# A nanobody against a Bacillus glutaredoxin domain

The target is a glutaredoxin domain-containing protein from the Bacillus cereus group, possibly just one domain of it: MKEIILYGHDRCPYCVNAKDWLGKNSIPFMMKDTTIKENYDEYVEYKEQGVPLLIVKDLENNTEAKILGFSPDAYAKKLGK

The starting binder is a nanobody (VHH): QVQLQESGGGLVQAGGSLRLSCVASGRTISDDEVVWFRQAPGKERKFVAAIVLEATHYAESVKGRFTISRDNAKNTVHLQMNSLKPEDTAVYYCHSFPFSGGPSYWGKGTQVTVSS

Structure prediction before any mutation:
Amino acid sequence: MKEIILYGHDRCPYCVNAKDWLGKNSIPFMMKDTTIKENYDEYVEYKEQGVPLLIVKDLENNTEAKILGFSPDAYAKKLGK
Amino acid sequence: QVQLQESGGGLVQAGGSLRLSCVASGRTISDDEVVWFRQAPGKERKFVAAIVLEATHYAESVKGRFTISRDNAKNTVHLQMNSLKPEDTAVYYCHSFPFSGGPSYWGKGTQVTVSS
Repeated sequence: MKEIILYGHDRCPYCVNAKDWLGKNSIPFMMKDTTIKENYDEYVEYKEQGVPLLIVKDLENNTEAKILGFSPDAYAKKLGK
Repeated sequence: QVQLQESGGGLVQAGGSLRLSCVASGRTISDDEVVWFRQAPGKERKFVAAIVLEATHYAESVKGRFTISRDNAKNTVHLQMNSLKPEDTAVYYCHSFPFSGGPSYWGKGTQVTVSS
């Protein structure tokens, strides 16, 4: 079971591309807009600043991966596509 | 070659004000997340303020006293620091985070010293 969070905002073309890729691959995720204070506070705690930032939490293994920037190949490898 | 240059630091008495500037050359930073950090001697670098598009975010210790702003025509981000306290003494750095996951950029820092 994976929980997937995408940090970014709508004026970021790479964030839009990441959202589109996730949608095309039927991968459920939560978008968190970094112009919103609560989301920004969470995002900075990952110590990986830059958007888009993809957080993939593997609940089976209690692991967490961070992918900075949108790369279809990196997303596919991490998400089994 | 991308460069960030901070300016506006100096020595000021408690209660005073300073205005820091971070000017970029080599790339346009108008769409970047730009962050001011500060580092006191022997301490870790700490978040001060950030600007993301038009949204601003502040560390609790500076909220209400500091204001971050962006002047895109001059490719510059400012930090207006009011009601300065001795604990604000630090080297202040600007840091630019491009969207796309590309490299981020640091300035060289500007010293702010607040005397009691």

Residues are numbered sequentially along each chain, not by an antibody scheme. Every structure and binding effect here comes from a prediction model, so treat each as a presumably sensible estimate that nobody has measured.

The site spans the target's H9 to Y14, its T34 to Y43, and the loop from Q49 to V51. At the start, the binder's E33 in CDR1 hydrogen-bonds to the target's Y40, Y43 and Q49, while framework residue F47 rests against Y40. CDR2 reaches the target's H9, R11, T34, T35 and Y40, and CDR3 meets C12, P13, Y14, Q49 and V51.

All mutations are in the binder. Each round is built on, and compared with, the best design so far, called the current lead.

## The CDR3 and CDR2 contacts

What does F97V do in CDR3? The calculation favors it, and it becomes the current lead. Phenylalanine lies against the target's Q49, and the smaller valine keeps that contact. The ring therefore seems unnecessary, and a compact side chain may sit more easily beside this loop, though the contacts alone do not explain the gain.

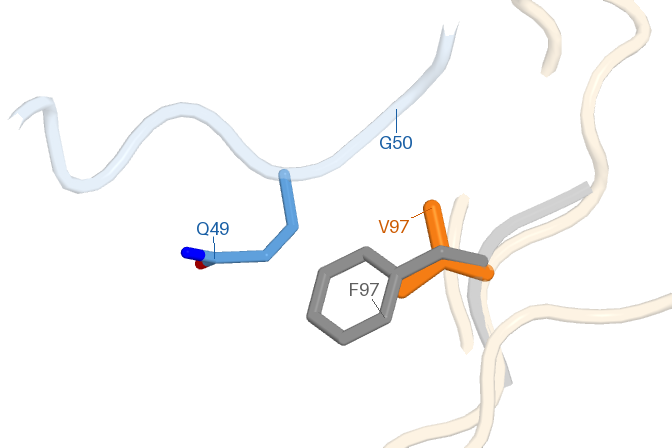
F97V beside the target's Q49 and G50, with the old side chain in gray, the new one in orange and target residues in blue. Each close-up shows one of several predicted models, with close polar atoms joined by dashes; the text goes by what most predictions agree on, which may be fewer bonds.

How does L53Y+A55K fare in CDR2? It ranks far worse. In the current lead, the binder's L53 nestles against the target's H9, R11 and T35, and A55 also touches T35. The model cannot place the variant reliably, so there are no new contacts to read. Both mutations add bulk, and lysine brings a positive charge toward the target's R11, but this round cannot separate their effects.

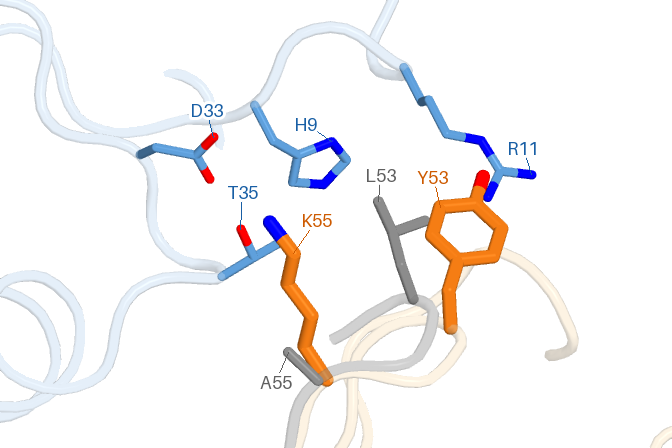
L53Y+A55K laid onto the earlier design's pose, with the target's H9, R11, D33 and T35.

What about F99Q+S100K in CDR3? This is a large predicted loss. The binder's F99 covers the target's C12 and P13, and S100 sits against Y14. With both replaced, no dependable binding mode emerges. Long polar side chains may be a poor match for this largely nonpolar patch, though either mutation could be responsible.

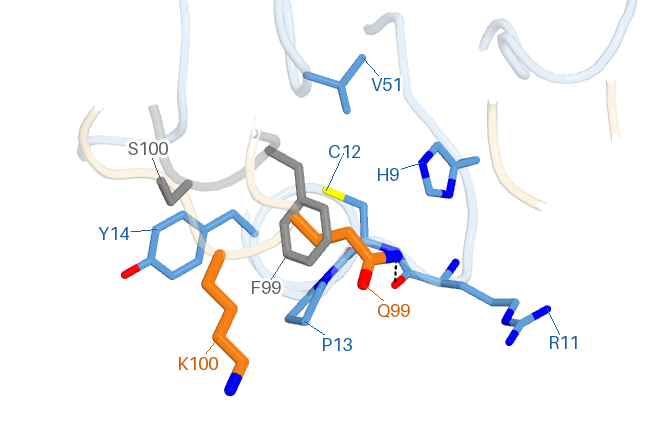
F99Q+S100K with the target's H9, R11, C12, P13, Y14 and V51.

Can H57K stand in for the CDR2 histidine? The calculation strongly disfavors it. The binder's H57 hydrogen-bonds to the backbone of the target's T34 and lies against T35 and Y40, whereas the lysine variant has no trustworthy placement. Lysine trades a flat ring for a flexible chain and puts a positive charge near the target's K37, and both could count against it.

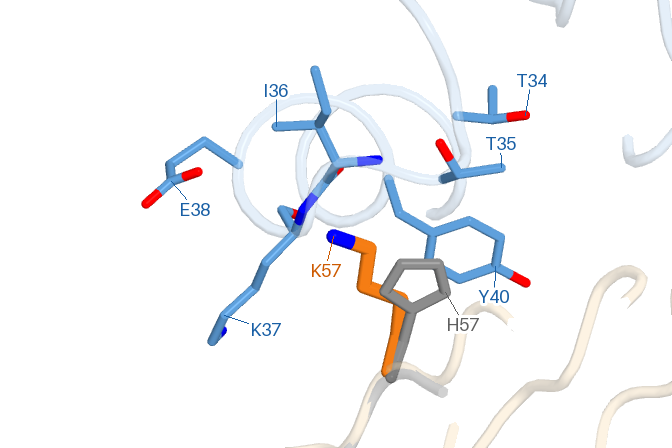
H57K laid onto the earlier design's pose, among the target's T34, T35, I36, K37, E38 and Y40.

What happens with L53Y on its own? It is expected to hurt badly. The leucine's fit against the target's H9, R11 and T35 gives way to an uncertain pose, perhaps because a rigid phenol ring is too large for the space. This mutation is enough to produce the kind of loss seen with L53Y+A55K, which leaves the effect of A55K unknown.

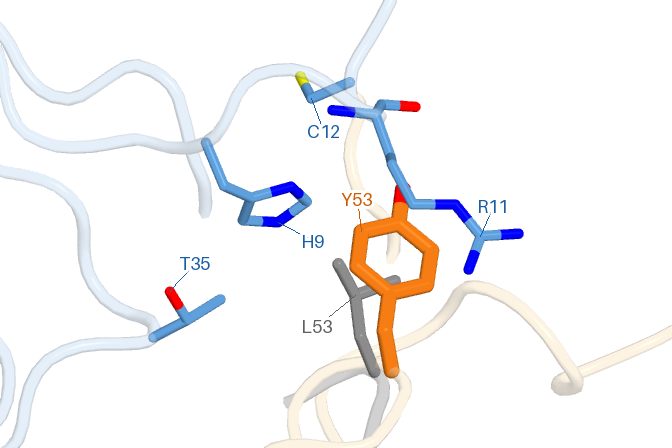
L53Y with the target's H9, R11, C12 and T35.

## Around the target's Q49 and Y40

Where does V97R leave the design? It falls far below the current lead in the ranking. Valine rests on the target's Q49, but with arginine the model finds no convincing way to dock the nanobody. Arginine could in principle hydrogen-bond to glutamine, yet its length and charge appear hard to accommodate here.

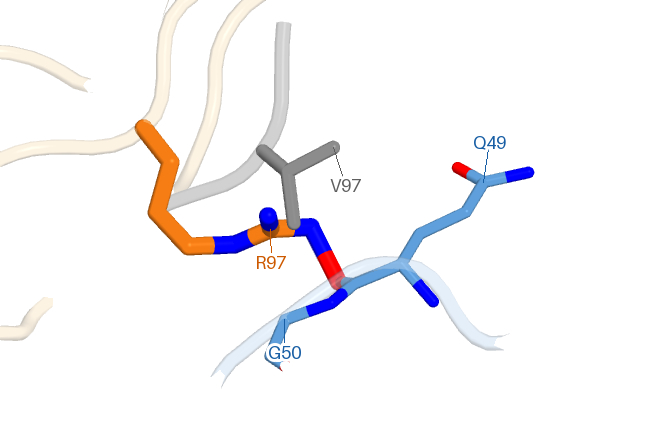
V97R beside the target's Q49 and G50.

And V97Y at the same position? It ranks worse, though by less than arginine. Tyrosine keeps the contact with the target's Q49 and extends to G50, while the binder's V52 picks up the target's T35. Touching more of the target evidently does not guarantee a better design. Valine now outranks phenylalanine, tyrosine and arginine, which suggests that position 97 suits a small nonpolar side chain.

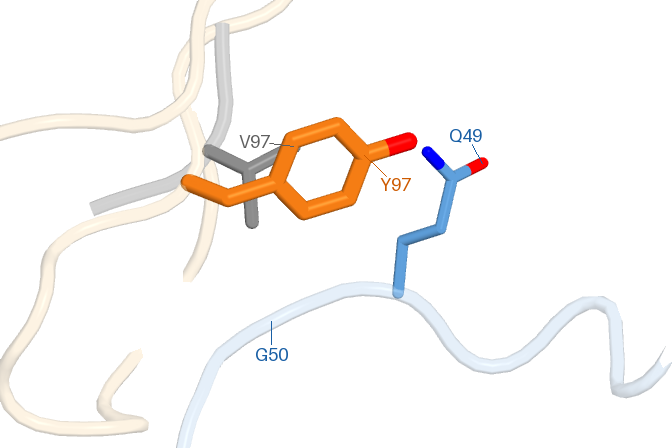
V97Y beside the target's Q49 and G50.

How does the calculation treat A50S in CDR2? It predicts a large loss. The methyl group of the binder's A50 sits against the target's Y40, and the serine variant cannot be placed with confidence. Serine adds only a hydroxyl, but burying one without a hydrogen-bond partner is costly, which may be the trouble beside this ring.

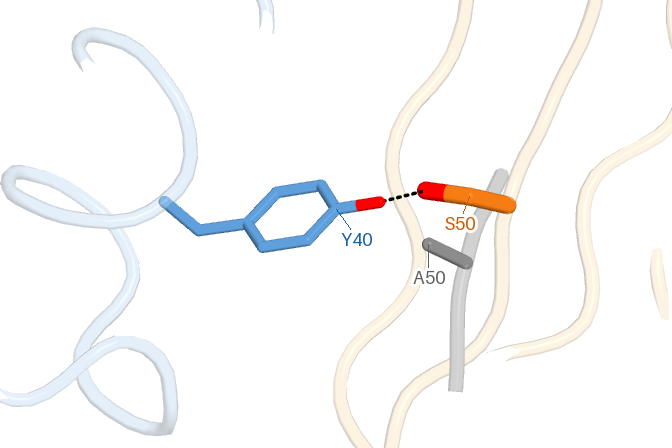
A50S next to the target's Y40.

What follows from E33R+Y58F, in CDR1 and CDR2? The pair is strongly disfavored. In the current lead, the binder's E33 hydrogen-bonds to the target's Y40 and Y43 and lies against Q49, while Y58 only grazes K37. The variant has no reliable pose. Arginine reverses the charge and cannot accept hydrogen bonds from tyrosine hydroxyls as glutamate does. That makes E33R the likelier cause, but neither mutation is tested alone.

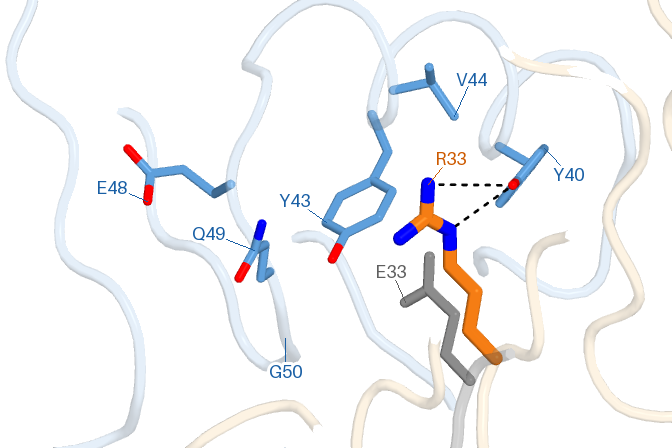
E33R with the target's Y40, Y43, V44, E48, Q49 and G50.

## The target's H9 to Y14 and T34 to Y40 stretches

How does L53K compare with the CDR2 leucine? It ranks much worse. The contacts with the target's H9, R11 and T35 are replaced by a placement too uncertain to interpret. Repulsion from R11 is one possible reason. Since uncharged tyrosine also fares poorly, the broader inference is that this spot needs something close to leucine's size and nonpolar shape.

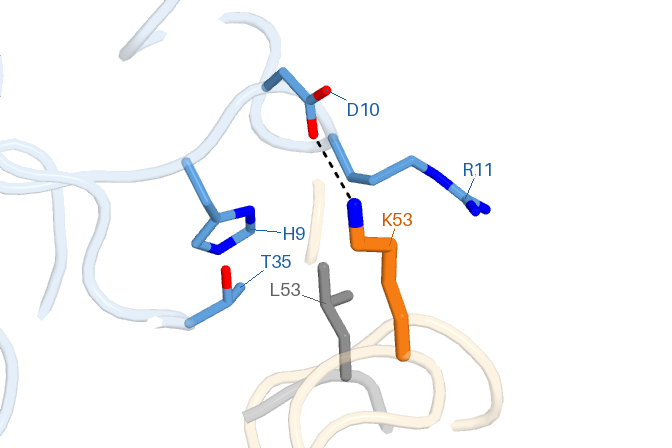
L53K with the target's H9, D10, R11 and T35.

What comes of H57R+F99L, which alters both CDR2 and CDR3? It is expected to hurt severely. The binder gives up the histidine that meets the target's T34, T35 and Y40, along with the phenylalanine on C12 and P13, and no credible complex results. Arginine may share lysine's difficulty at position 57, so this says little about whether leucine could serve at 99.

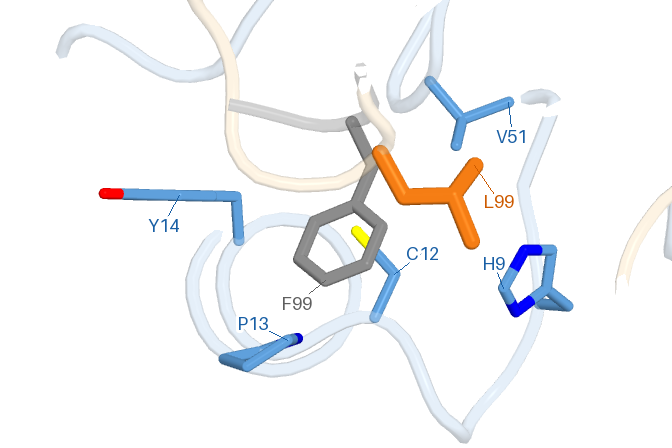
F99L laid onto the earlier design's pose, with the target's H9, C12, P13, Y14 and V51.

What is the effect of A50S+S100L? The outcome is a large predicted loss. The binder's A50 and S100 had touched the target's Y40 and Y14 respectively, and the model is unsure where the variant sits. A50S does similar damage alone, so leucine at 100 offers no rescue, but its own effect remains unclear.

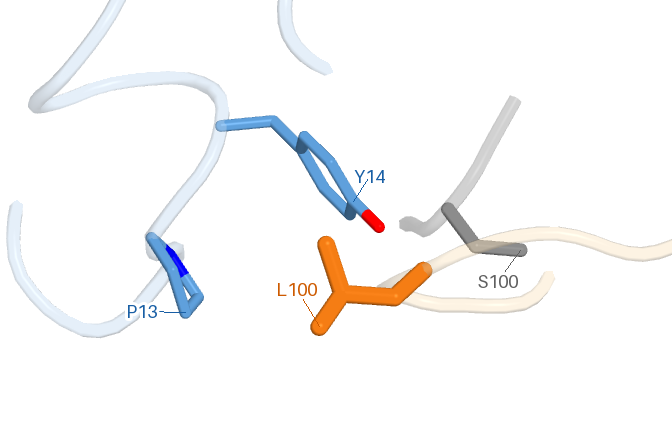
S100L laid onto the earlier design's pose, beside the target's P13 and Y14.

How does H57F+S100N turn out? It ranks far better and becomes the current lead, with F97V carried along. The binder's F57 gives up histidine's hydrogen bond to the target's T34 backbone, but keeps T35 and Y40 and spreads onto I36 and K37. A nonpolar ring plausibly suits the carbon-rich parts of these residues.

In CDR3, N100 stays against the target's Y14, reaches G69 and hydrogen-bonds to the backbone of F70, a natural role for a short amide side chain. Its own backbone pairs with that of the target's V51. Elsewhere, the binder's F47 loses a contact with the target's V44, and the binder's K63 is no longer near the like-charged K37. Neither mutation is tested alone, so the predicted gain belongs to the pair.

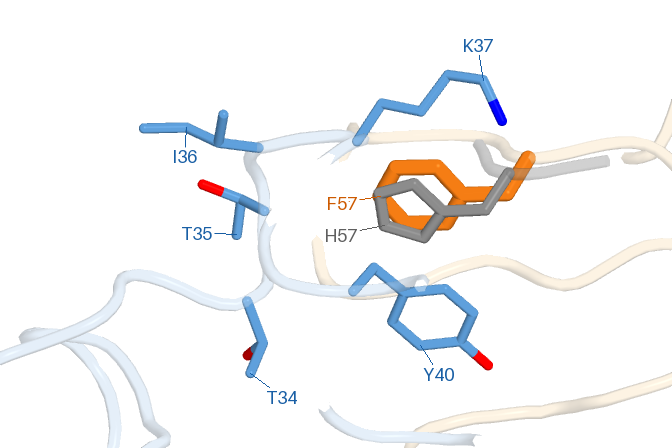
H57F with the target's T34, T35, I36, K37 and Y40.

What does F99W do to the CDR3 contact? It is heavily disfavored by the calculation. In the current lead, the binder's F99 fits among the target's H9, C12, P13, Y14 and V51, but tryptophan touches only P13. The neighboring N100 also loses its contact with G69 and its hydrogen bonds to the V51 and F70 backbones. The larger ring probably cannot settle into the same space and displaces the loop.

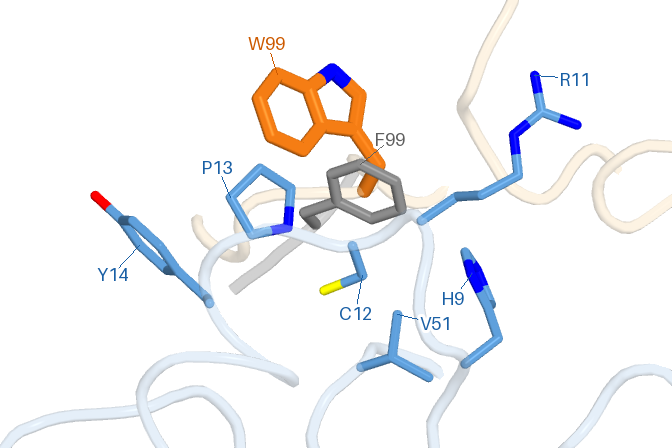
F99W with the target's H9, R11, C12, P13, Y14 and V51.

How is F57M received in CDR2? A large loss is predicted. Methionine retains the target's K37 and Y40 but lets go of T35 and I36, and the binder's F99 slips away from H9, C12 and Y14. A new salt bridge from the binder's D31 to the target's R11 and a restored contact between F47 and the target's V44 do not compensate. Nonpolar character alone seems insufficient at 57. Both leads carry a flat ring there, which may help hold the whole nanobody in position.

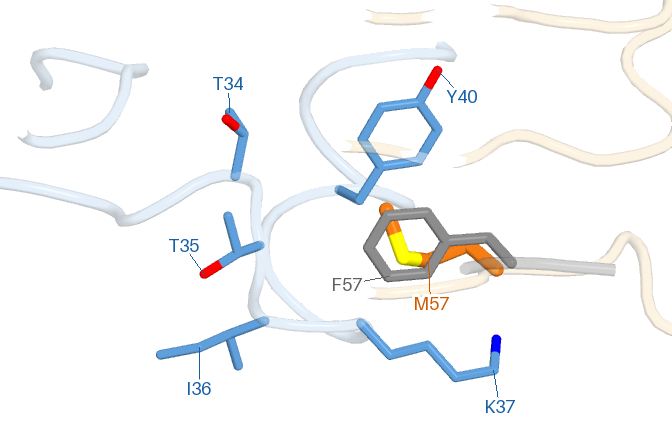
F57M with the target's T34, T35, I36, K37 and Y40.

What about L53G+P98F, in CDR2 and CDR3? The pair ranks far below the current lead. Glycine merely brushes the target's H9 and R11 and loses T35, while phenylalanine at 98, like the proline before it, hardly reaches G50. The binder's N100 gains contact with the target's F70, but E33 loses its packing on Y40 and its hydrogen bond to Q49. Removing leucine probably leaves a gap, and both mutations could loosen their loops, so the blame cannot be assigned.

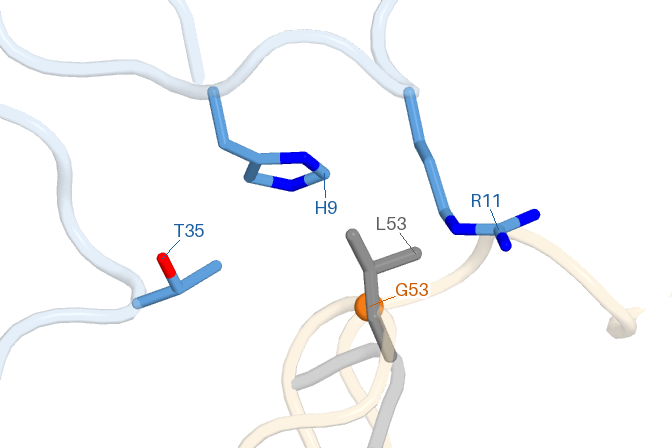
L53G with the target's H9, R11 and T35.

How does V52P fare in CDR2? It is expected to hurt greatly. The binder's V52 leans on the target's Y40, and the proline variant yields no pose the model trusts. Proline is similar in size, but it restricts the backbone and lacks an amide hydrogen, so it may distort the loop that presents L53 and F57.

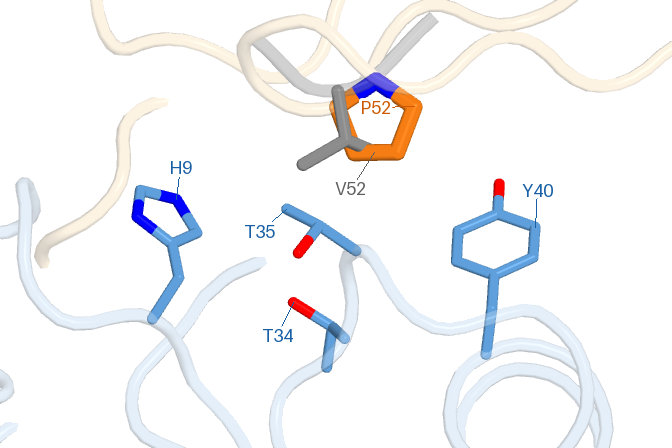
V52P with the target's H9, T34, T35 and Y40.

## The whole interface

The best design overall carries H57F+F97V+S100N. It ranks far better than the start, and its predicted interface is moderately confident.

Its sequence is: QVQLQESGGGLVQAGGSLRLSCVASGRTISDDEVVWFRQAPGKERKFVAAIVLEATFYAESVKGRFTISRDNAKNTVHLQMNSLKPEDTAVYYCHSVPFNGGPSYWGKGTQVTVSS

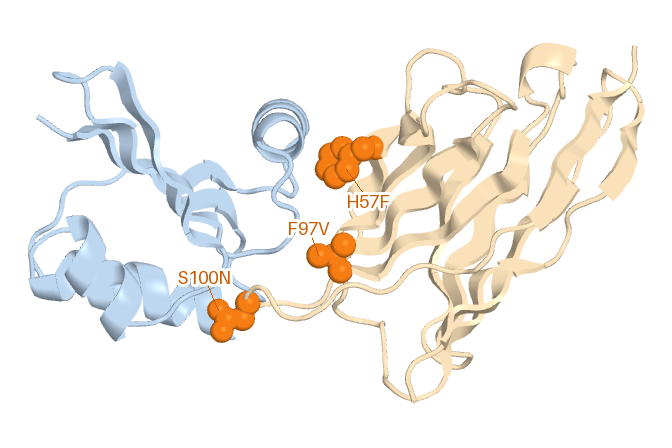
The final complex, with the target in pale blue, the binder in pale orange and the side chains that differ from the start as orange spheres.

Around the target's Y40, the predictions favor a snug, largely nonpolar surface made from the binder's F47, A50, V52 and F57, with the ring at 57 also covering T35, I36 and K37. The binder's E33 supplies hydrogen bonds to Y40, Y43 and Q49, although its importance is not tested in isolation. A small nonpolar residue such as valine is preferred at 97, beside the target's Q49.

On the other side of the site, the predictions favor leucine at 53 against the target's H9, R11 and T35, next to a modelled salt bridge from the binder's E54 to R11. They favor phenylalanine at 99 over the C12, P13 and Y14 patch. Asparagine at 100, favored together with F57, hydrogen-bonds to the exposed target backbone.

The calculation disfavors larger rings at 53, 97 and 99, a hydroxyl at 50, proline at 52 and methionine at 57. Every variant that adds lysine or arginine ranks far worse, including single mutations at 53, 57 and 97. Overall, the predictions favor closely fitted nonpolar side chains and well-placed hydrogen bonds over extra bulk or positive charge.